Q: What is the target, and where is its site?

A: It is a DUF1508 domain-containing protein from Chryseobacterium, possibly just one domain of it. The site spans strands and loops that mix basic, aromatic and aliphatic side chains.

Q: The target sequence is: MAKYIIRKSFDGKYWWVLIAPNGDNLLTSDAYTSKEGCLNGVQTSKESLKDSNFKMLMTARKYEPYFTQIADNYQILARSEIYPAAYARDAATDTVKNYAADAVIEDLS

The starting antibody Fv, with heavy chain (HC) and light chain (LC) each numbered sequentially, is: VH: EVKLLESGGGLVQPGGSLKLSCAASGFTSKFFTMNWVRQAPGKGLEWIGEIDRDGTEINYTPSLKDKFIISRDNAKNTLYLQMIKVRSEDTALYYCVRLDDMVQAFDSWGQGTLVTVSA VL: QAVVTQESALTTSPGETVTLTCRSSTGAVTEDQNANWVQEKPDHLFTGLIGGTDFRLPGVPARFSGSLIGDKAALTITGAQTEDEAIYFCALSTREADVFGGGTKLTVL

Here is the predicted structure of the unmutated complex.
Amino acid sequence: MAKYIIRKSFDGKYWWVLIAPNGDNLLTSDAYTSKEGCLNGVQTSKESLKDSNFKMLMTARKYEPYFTQIADNYQILARSEIYPAAYARDAATDTVKNYAADAVIEDLS
Amino acid sequence: EVKLLESGGGLVQPGGSLKLSCAASGFTSKFFTMNWVRQAPGKGLEWIGEIDRDGTEINYTPSLKDKFIISRDNAKNTLYLQMIKVRSEDTALYYCVRLDDMVQAFDSWGQGTLVTVSA
Amino acid sequence: QAVVTQESALTTSPGETVTLTCRSSTGAVTEDQNANWVQEKPDHLFTGLIGGTDFRLPGVPARFSGSLIGDKAALTITGAQTEDEAIYFCALSTREADVFGGGTKLTVL
Repeated sequence: MAKYIIRKSFDGKYWWVLIAPNGDNLLTSDAYTSKEGCLNGVQTSKESLKDSNFKMLMTARKYEPYFTQIADNYQILARSEIYPAAYARDAATDTVKNYAADAVIEDLS
Repeated sequence: EVKLLESGGGLVQPGGSLKLSCAASGFTSKFFTMNWVRQAPGKGLEWIGEIDRDGTEINYTPSLKDKFIISRDNAKNTLYLQMIKVRSEDTALYYCVRLDDMVQAFDSWGQGTLVTVSA
Repeated sequence: QAVVTQESALTTSPGETVTLTCRSSTGAVTEDQNANWVQEKPDHLFTGLIGGTDFRLPGVPARFSGSLIGDKAALTITGAQTEDEAIYFCALSTREADVFGGGTKLTVL
């Protein structure tokens, strides 16, 4: 089962990660000033699962594949890990689409 | 609200050195690649270089590599540009620019600090 | 050393569609070059518009869009407004650096 984990950083900001059933980190959010905002971000992430909600990217200098999740209003939600190949990045987006909607929320903040 | 505030500009003699600062607020700078960009009078923009989130990878425009040192202090949310042996062509507004590598975008620009190199 | 070339000036009228282009001396512009578009208004006021070729930044009017057209990156303003009169810079990533074009002065009459 996939899960969203809510964390609180040292500076008091909140952020979430989406963890795959196998334990891999799929997405890491930007920081939020409140837990309510962070939980709203999780809900938006669960709702942003169309192909248009994922932008496939490469790092500029090393050409390393990653992706981002983007809401319908173009709000940037989260960034993936760096993958060793574009096919692995693309497969990870499928994992998000398949598991995020039903992921449980674990509040470790 | 994201803000980038450059400082440390001023008048400097040719051959001198100068250290510019960029104070970041409204975000945690250690999550972003930071950049320096300059604009000489009447000219376009020139990318100077970048420093990654934790300061371990620093890249420069090749022709500028020996003229500048970029560093950052994430505990202070501050970016630095050390200028070395300045010349008259280094007269410019110097901008601090945030790159959002979630979408590879230069999304926030400071107001610039003016460096004037004059004998 | 890559050279990035833009039109020096373009004139349009309110309500018209105008396209600015961004060309690389090293060949066709690709998605890996992460084309950026930045607007400069008087008093050296810079605003990011587009990153990653086609991602419109939050708060940027929907009339701005980024794309690849043929061998070039392009910024299209659909239904230009008088406040769009500005200088527009593109930047392209290489393996070594980001390189700005010379800027396009857009006049809206």

How do they meet?

A: HC CDR3 lies against target Y66, T68, I76, A78 and R79, LC CDR2 meets K55, and LC CDR3 joins HC E50 around R61. Every structure and effect here comes from computational prediction, with nothing measured in a lab.

Q: What does the first step, HC D101L, do?

A: It is predicted to boost binding greatly, and becomes the current lead. Both residues at this CDR3 position make a backbone hydrogen bond to target Y66, so the contacts don't explain the gain. Leucine may avoid the cost of partly burying a charge.

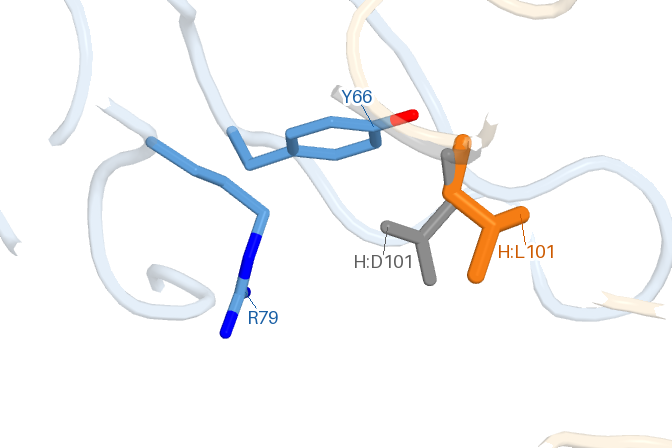
HC D101L near target Y66 and R79, with the old side chain gray, the new one orange and target residues blue. In every panel, a dashed line is a polar contact in that particular model; the discussion ignores those that don't recur across predictions.

Q: What about LC D32E, R56S and T94I together?

A: The prediction is strongly deleterious, so the current lead stays. In LC CDR1, E32 settles against target Y63, but LC R95 loses its packing there. LC S56 gives up a faint touch on target Y74, and LC I94 lacks threonine's backbone hydrogen bond to target R61. No single substitution can be blamed.

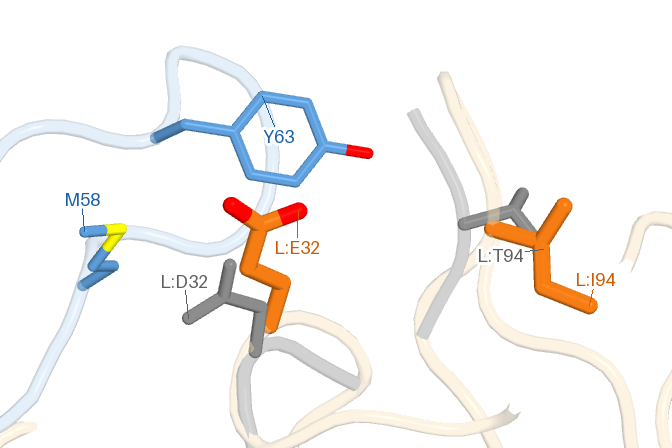
LC D32E and T94I with target M58 and Y63.

Q: And HC F31K with LC G51I and T94S?

A: This set is predicted to diminish binding sharply and is dropped. In HC CDR1, lysine loses phenylalanine's packing on target R79, perhaps disfavored beside another positive charge. LC framework position 51 stops grazing target K55, while LC S94 keeps the backbone bond to R61. HC L101 also loses its bond to target Y66.

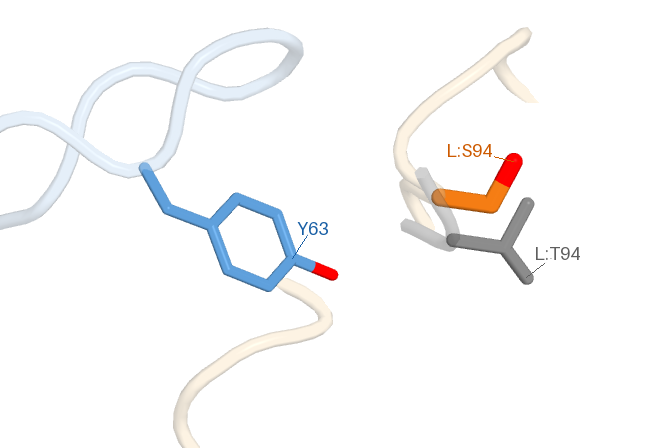
LC T94S with target Y63.

Q: How does LC G52Q fare?

A: It is predicted to be highly deleterious and is not kept. This CDR2 position retains its backbone bond to target K55, but the pose shifts, and HC L101 and M102 lose theirs to target Y66 and T68. There may be little room for a side chain here.

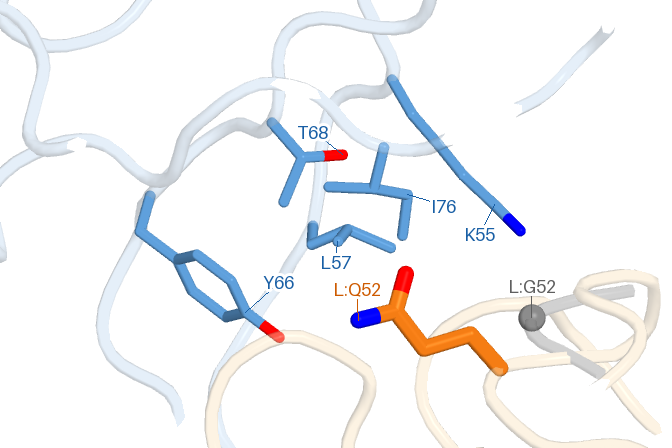
LC G52Q among target K55, L57, Y66, T68 and I76.

Q: What happens with LC A97I?

A: Predicted binding diminishes, so alanine stays. The CDR3 backbone still bonds to target R61, and neighboring LC E96 adds a similar bond. The contacts leave the decline unexplained.

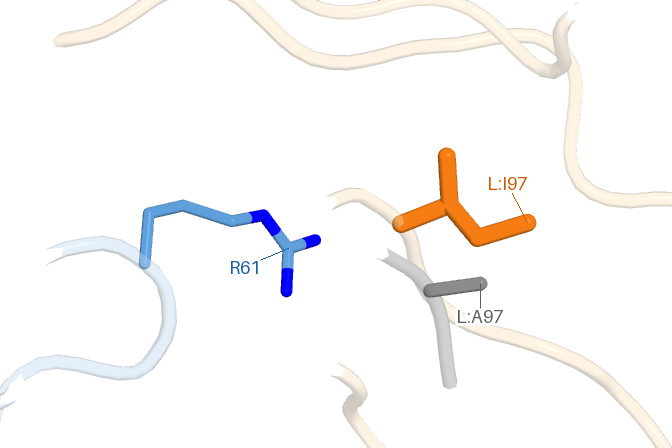
LC A97I beside target R61.

Q: What does HC T28D do?

A: It is predicted to be neutral, leaving the current lead unchanged. This CDR1 threonine only brushes target K13 and D30, and aspartate makes no lasting contact, which suggests a peripheral position.

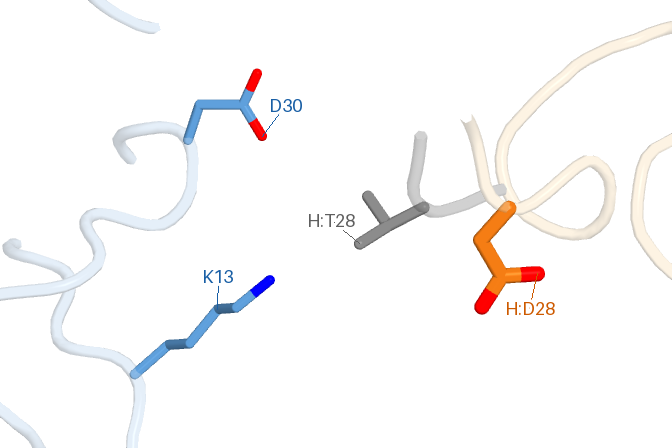
HC T28D near target K13 and D30.

Q: And HC L101I?

A: The substitution is predicted to be beneficial and joins the current lead. The backbone bond to target Y66 persists, HC S29 and K30 gain hydrogen bonds to target D30, and HC W47 packs against R61. Isoleucine's branching may subtly reposition the surrounding loops.

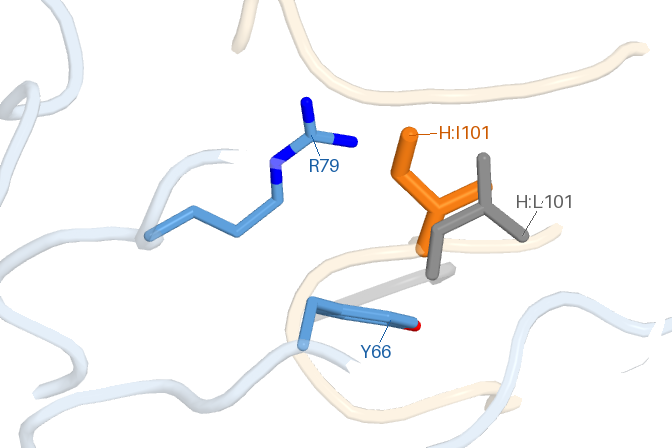
HC L101I near target Y66 and R79.

Q: What comes of HC Q104E?

A: It is predicted to diminish binding greatly, and glutamine stays. Both side chains hydrogen-bond to target Y66 from CDR3. As their shapes are nearly identical, the likely cost is placing a charge in the interface with no salt bridge to offset it.

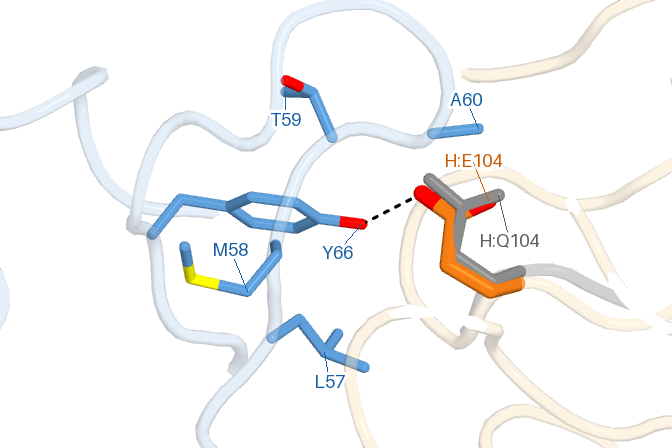
HC Q104E among target L57, M58, T59, A60 and Y66.

Q: How about LC D98T?

A: A deleterious effect is predicted, so it is set aside. This CDR3 aspartate forms a salt bridge with target R61, whereas threonine offers only a hydrogen bond. The arginine seems to favor a charged partner.

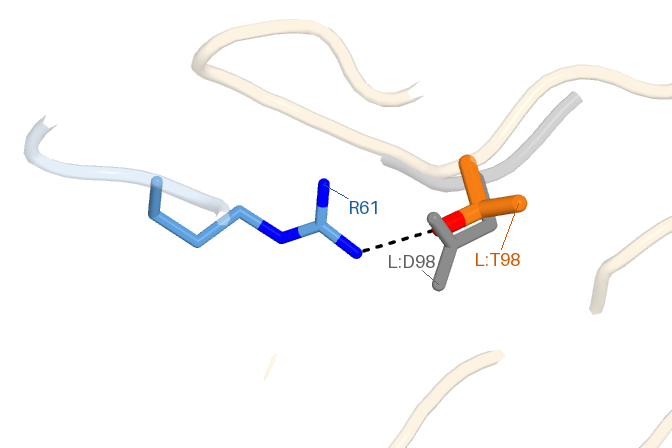
LC D98T beside target R61.

Q: What is the effect of HC N59M?

A: It is predicted to diminish binding, and the current lead stands. In CDR2, asparagine hardly reaches target R61. Methionine packs against it, but HC W47 stops doing so, so the new contact may merely displace a better one.

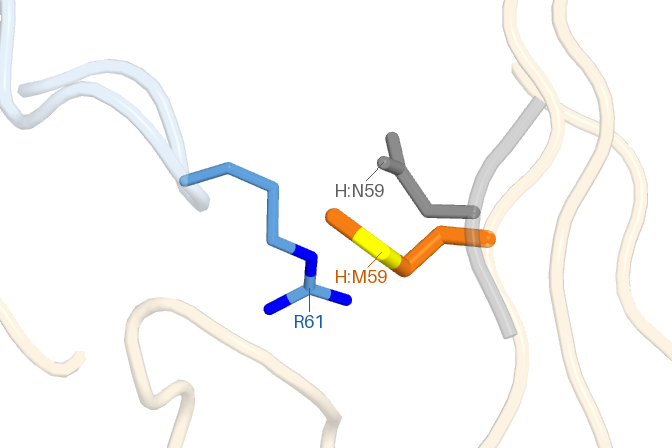
HC N59M beside target R61.

Q: What about HC D54E, I101L and M102F together?

A: They are predicted to boost binding, and all enter the current lead. HC F102 keeps methionine's backbone bond to target T68 and its packing on I76, A78 and R79, while also packing against D30 and T68. HC position 54 in CDR2 makes no stable contact either way, and HC L101 still bonds to target Y66. HC K30, F31 and W47 each lose a contact. The aromatic ring plausibly covers this patch better, but its contribution is not isolated.

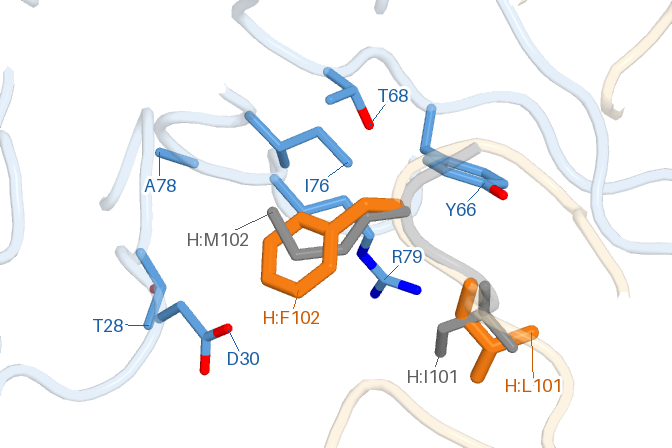
HC M102F and I101L with target T28, D30, Y66, T68, I76, A78 and R79.

Q: And HC V103F?

A: Predicted binding diminishes steeply, so valine remains. Valine packs on target I76 from CDR3, while phenylalanine only skims D30. The pose shifts, costing HC F31 its packing on target T28 and R79, and HC L101 its bond to Y66. The ring is probably too bulky.

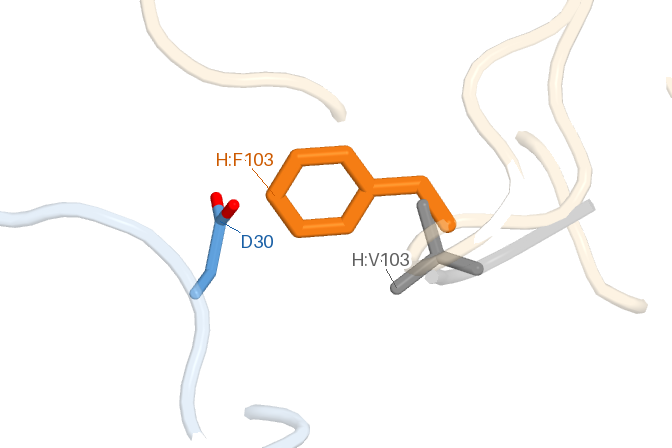
HC V103F near target D30, with the old binder laid onto the new pose.

Q: What does LC N34D do?

A: It is predicted to be strongly deleterious and is not carried forward. This CDR1 asparagine hydrogen-bonds to the backbone of target M58, whereas aspartate just grazes A60 and Y66. The pose moves, again undoing those HC F31 and L101 contacts. The amide likely supplies a hydrogen bond donor, which aspartate lacks.

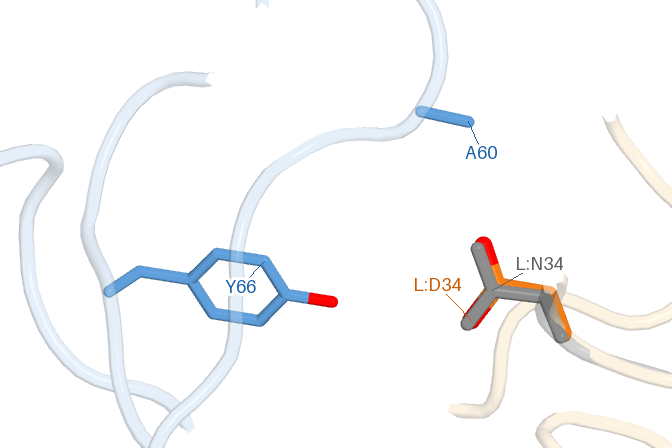
LC N34D near target A60 and Y66, with the old binder laid onto the new pose.

Q: How do HC F102N, HC Q104M and LC A97Y fare together?

A: They are predicted to diminish binding severely, and the current lead holds. HC N102 keeps its hold on target T68 and I76 but no longer covers D30, A78 or R79. HC M104 trades the hydrogen bond to target Y66 for packing on L57, T59 and A60. LC Y97 retains the backbone bond to target R61. Any of these substitutions could contribute.

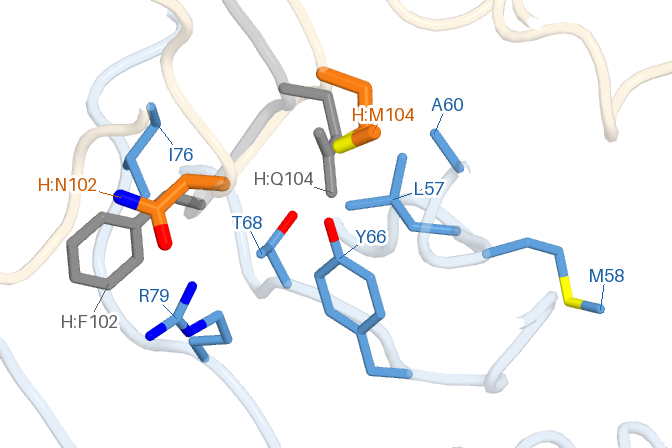
HC F102N and Q104M with target L57, M58, A60, Y66, T68, I76 and R79.

Q: What about LC D98S?

A: The predicted effect is highly deleterious, so aspartate stays. As with threonine, the salt bridge to target R61 becomes a hydrogen bond, again suggesting that a hydroxyl cannot replace the charge.

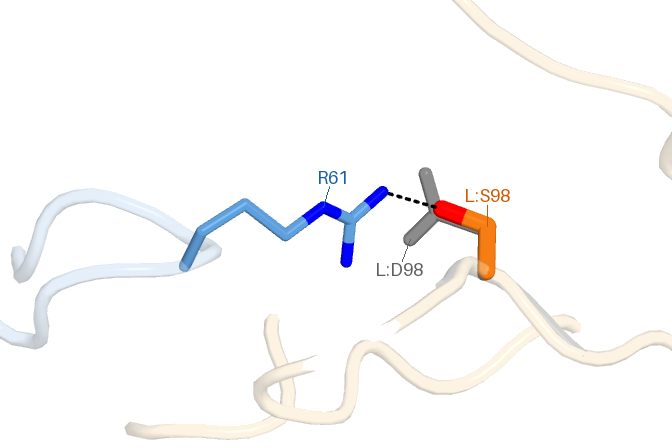
LC D98S beside target R61.

Q: And LC G52R?

A: It is predicted to diminish binding greatly and is discarded. Glycine bonds to target K55 through its backbone, but arginine yields no reliable pose to interpret. Together with the glutamine result, this points to crowding.

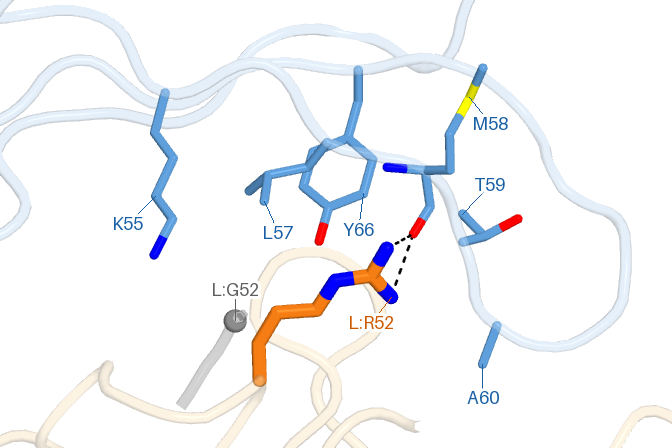
LC G52R with target K55, L57, M58, T59, A60 and Y66.

Q: Which design is best overall?

A: The one carrying HC D54E, D101L and M102F, which has a confidently modelled interface and is predicted to bind far better than the start. Its sequence is: VH: EVKLLESGGGLVQPGGSLKLSCAASGFTSKFFTMNWVRQAPGKGLEWIGEIDREGTEINYTPSLKDKFIISRDNAKNTLYLQMIKVRSEDTALYYCVRLDLFVQAFDSWGQGTLVTVSA VL: QAVVTQESALTTSPGETVTLTCRSSTGAVTEDQNANWVQEKPDHLFTGLIGGTDFRLPGVPARFSGSLIGDKAALTITGAQTEDEAIYFCALSTREADVFGGGTKLTVL

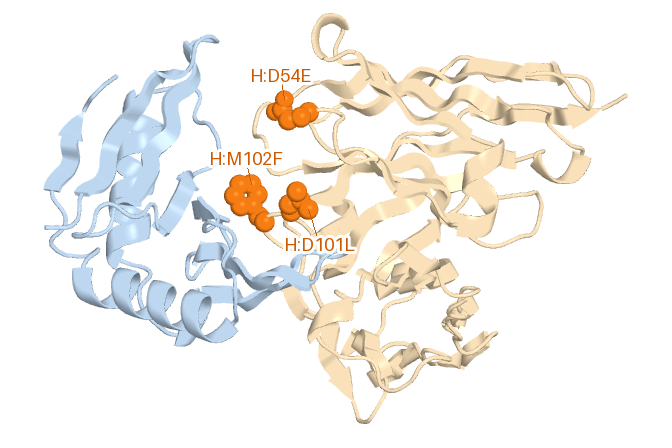
The final complex, with the target pale blue, the binder pale orange and side chains that differ from the start as orange spheres.

Q: What does this target want from a binder?

A: The predictions favor a largely hydrophobic HC CDR3 whose backbone bonds to target Y66 and T68. That means leucine or isoleucine at HC 101, a large nonpolar residue at HC 102 over target I76, A78 and R79, and compact valine at HC 103. Phenylalanine at HC 102 belongs to the best design, though it never appears as a lone substitution.

Around this core, they favor neutral amides at HC 104 and LC 34, facing target Y66 and the M58 backbone, and an acid at LC 98 for target R61. The best model also keeps salt bridges from HC E50 to target R61 and LC D54 to target K55, with HC F31 and LC F55 adding aromatic packing.

They disfavor acids at HC 101, HC 104 and LC 34, loss of the LC 98 charge, and added bulk at LC 52, LC 97, HC 59 or HC 103.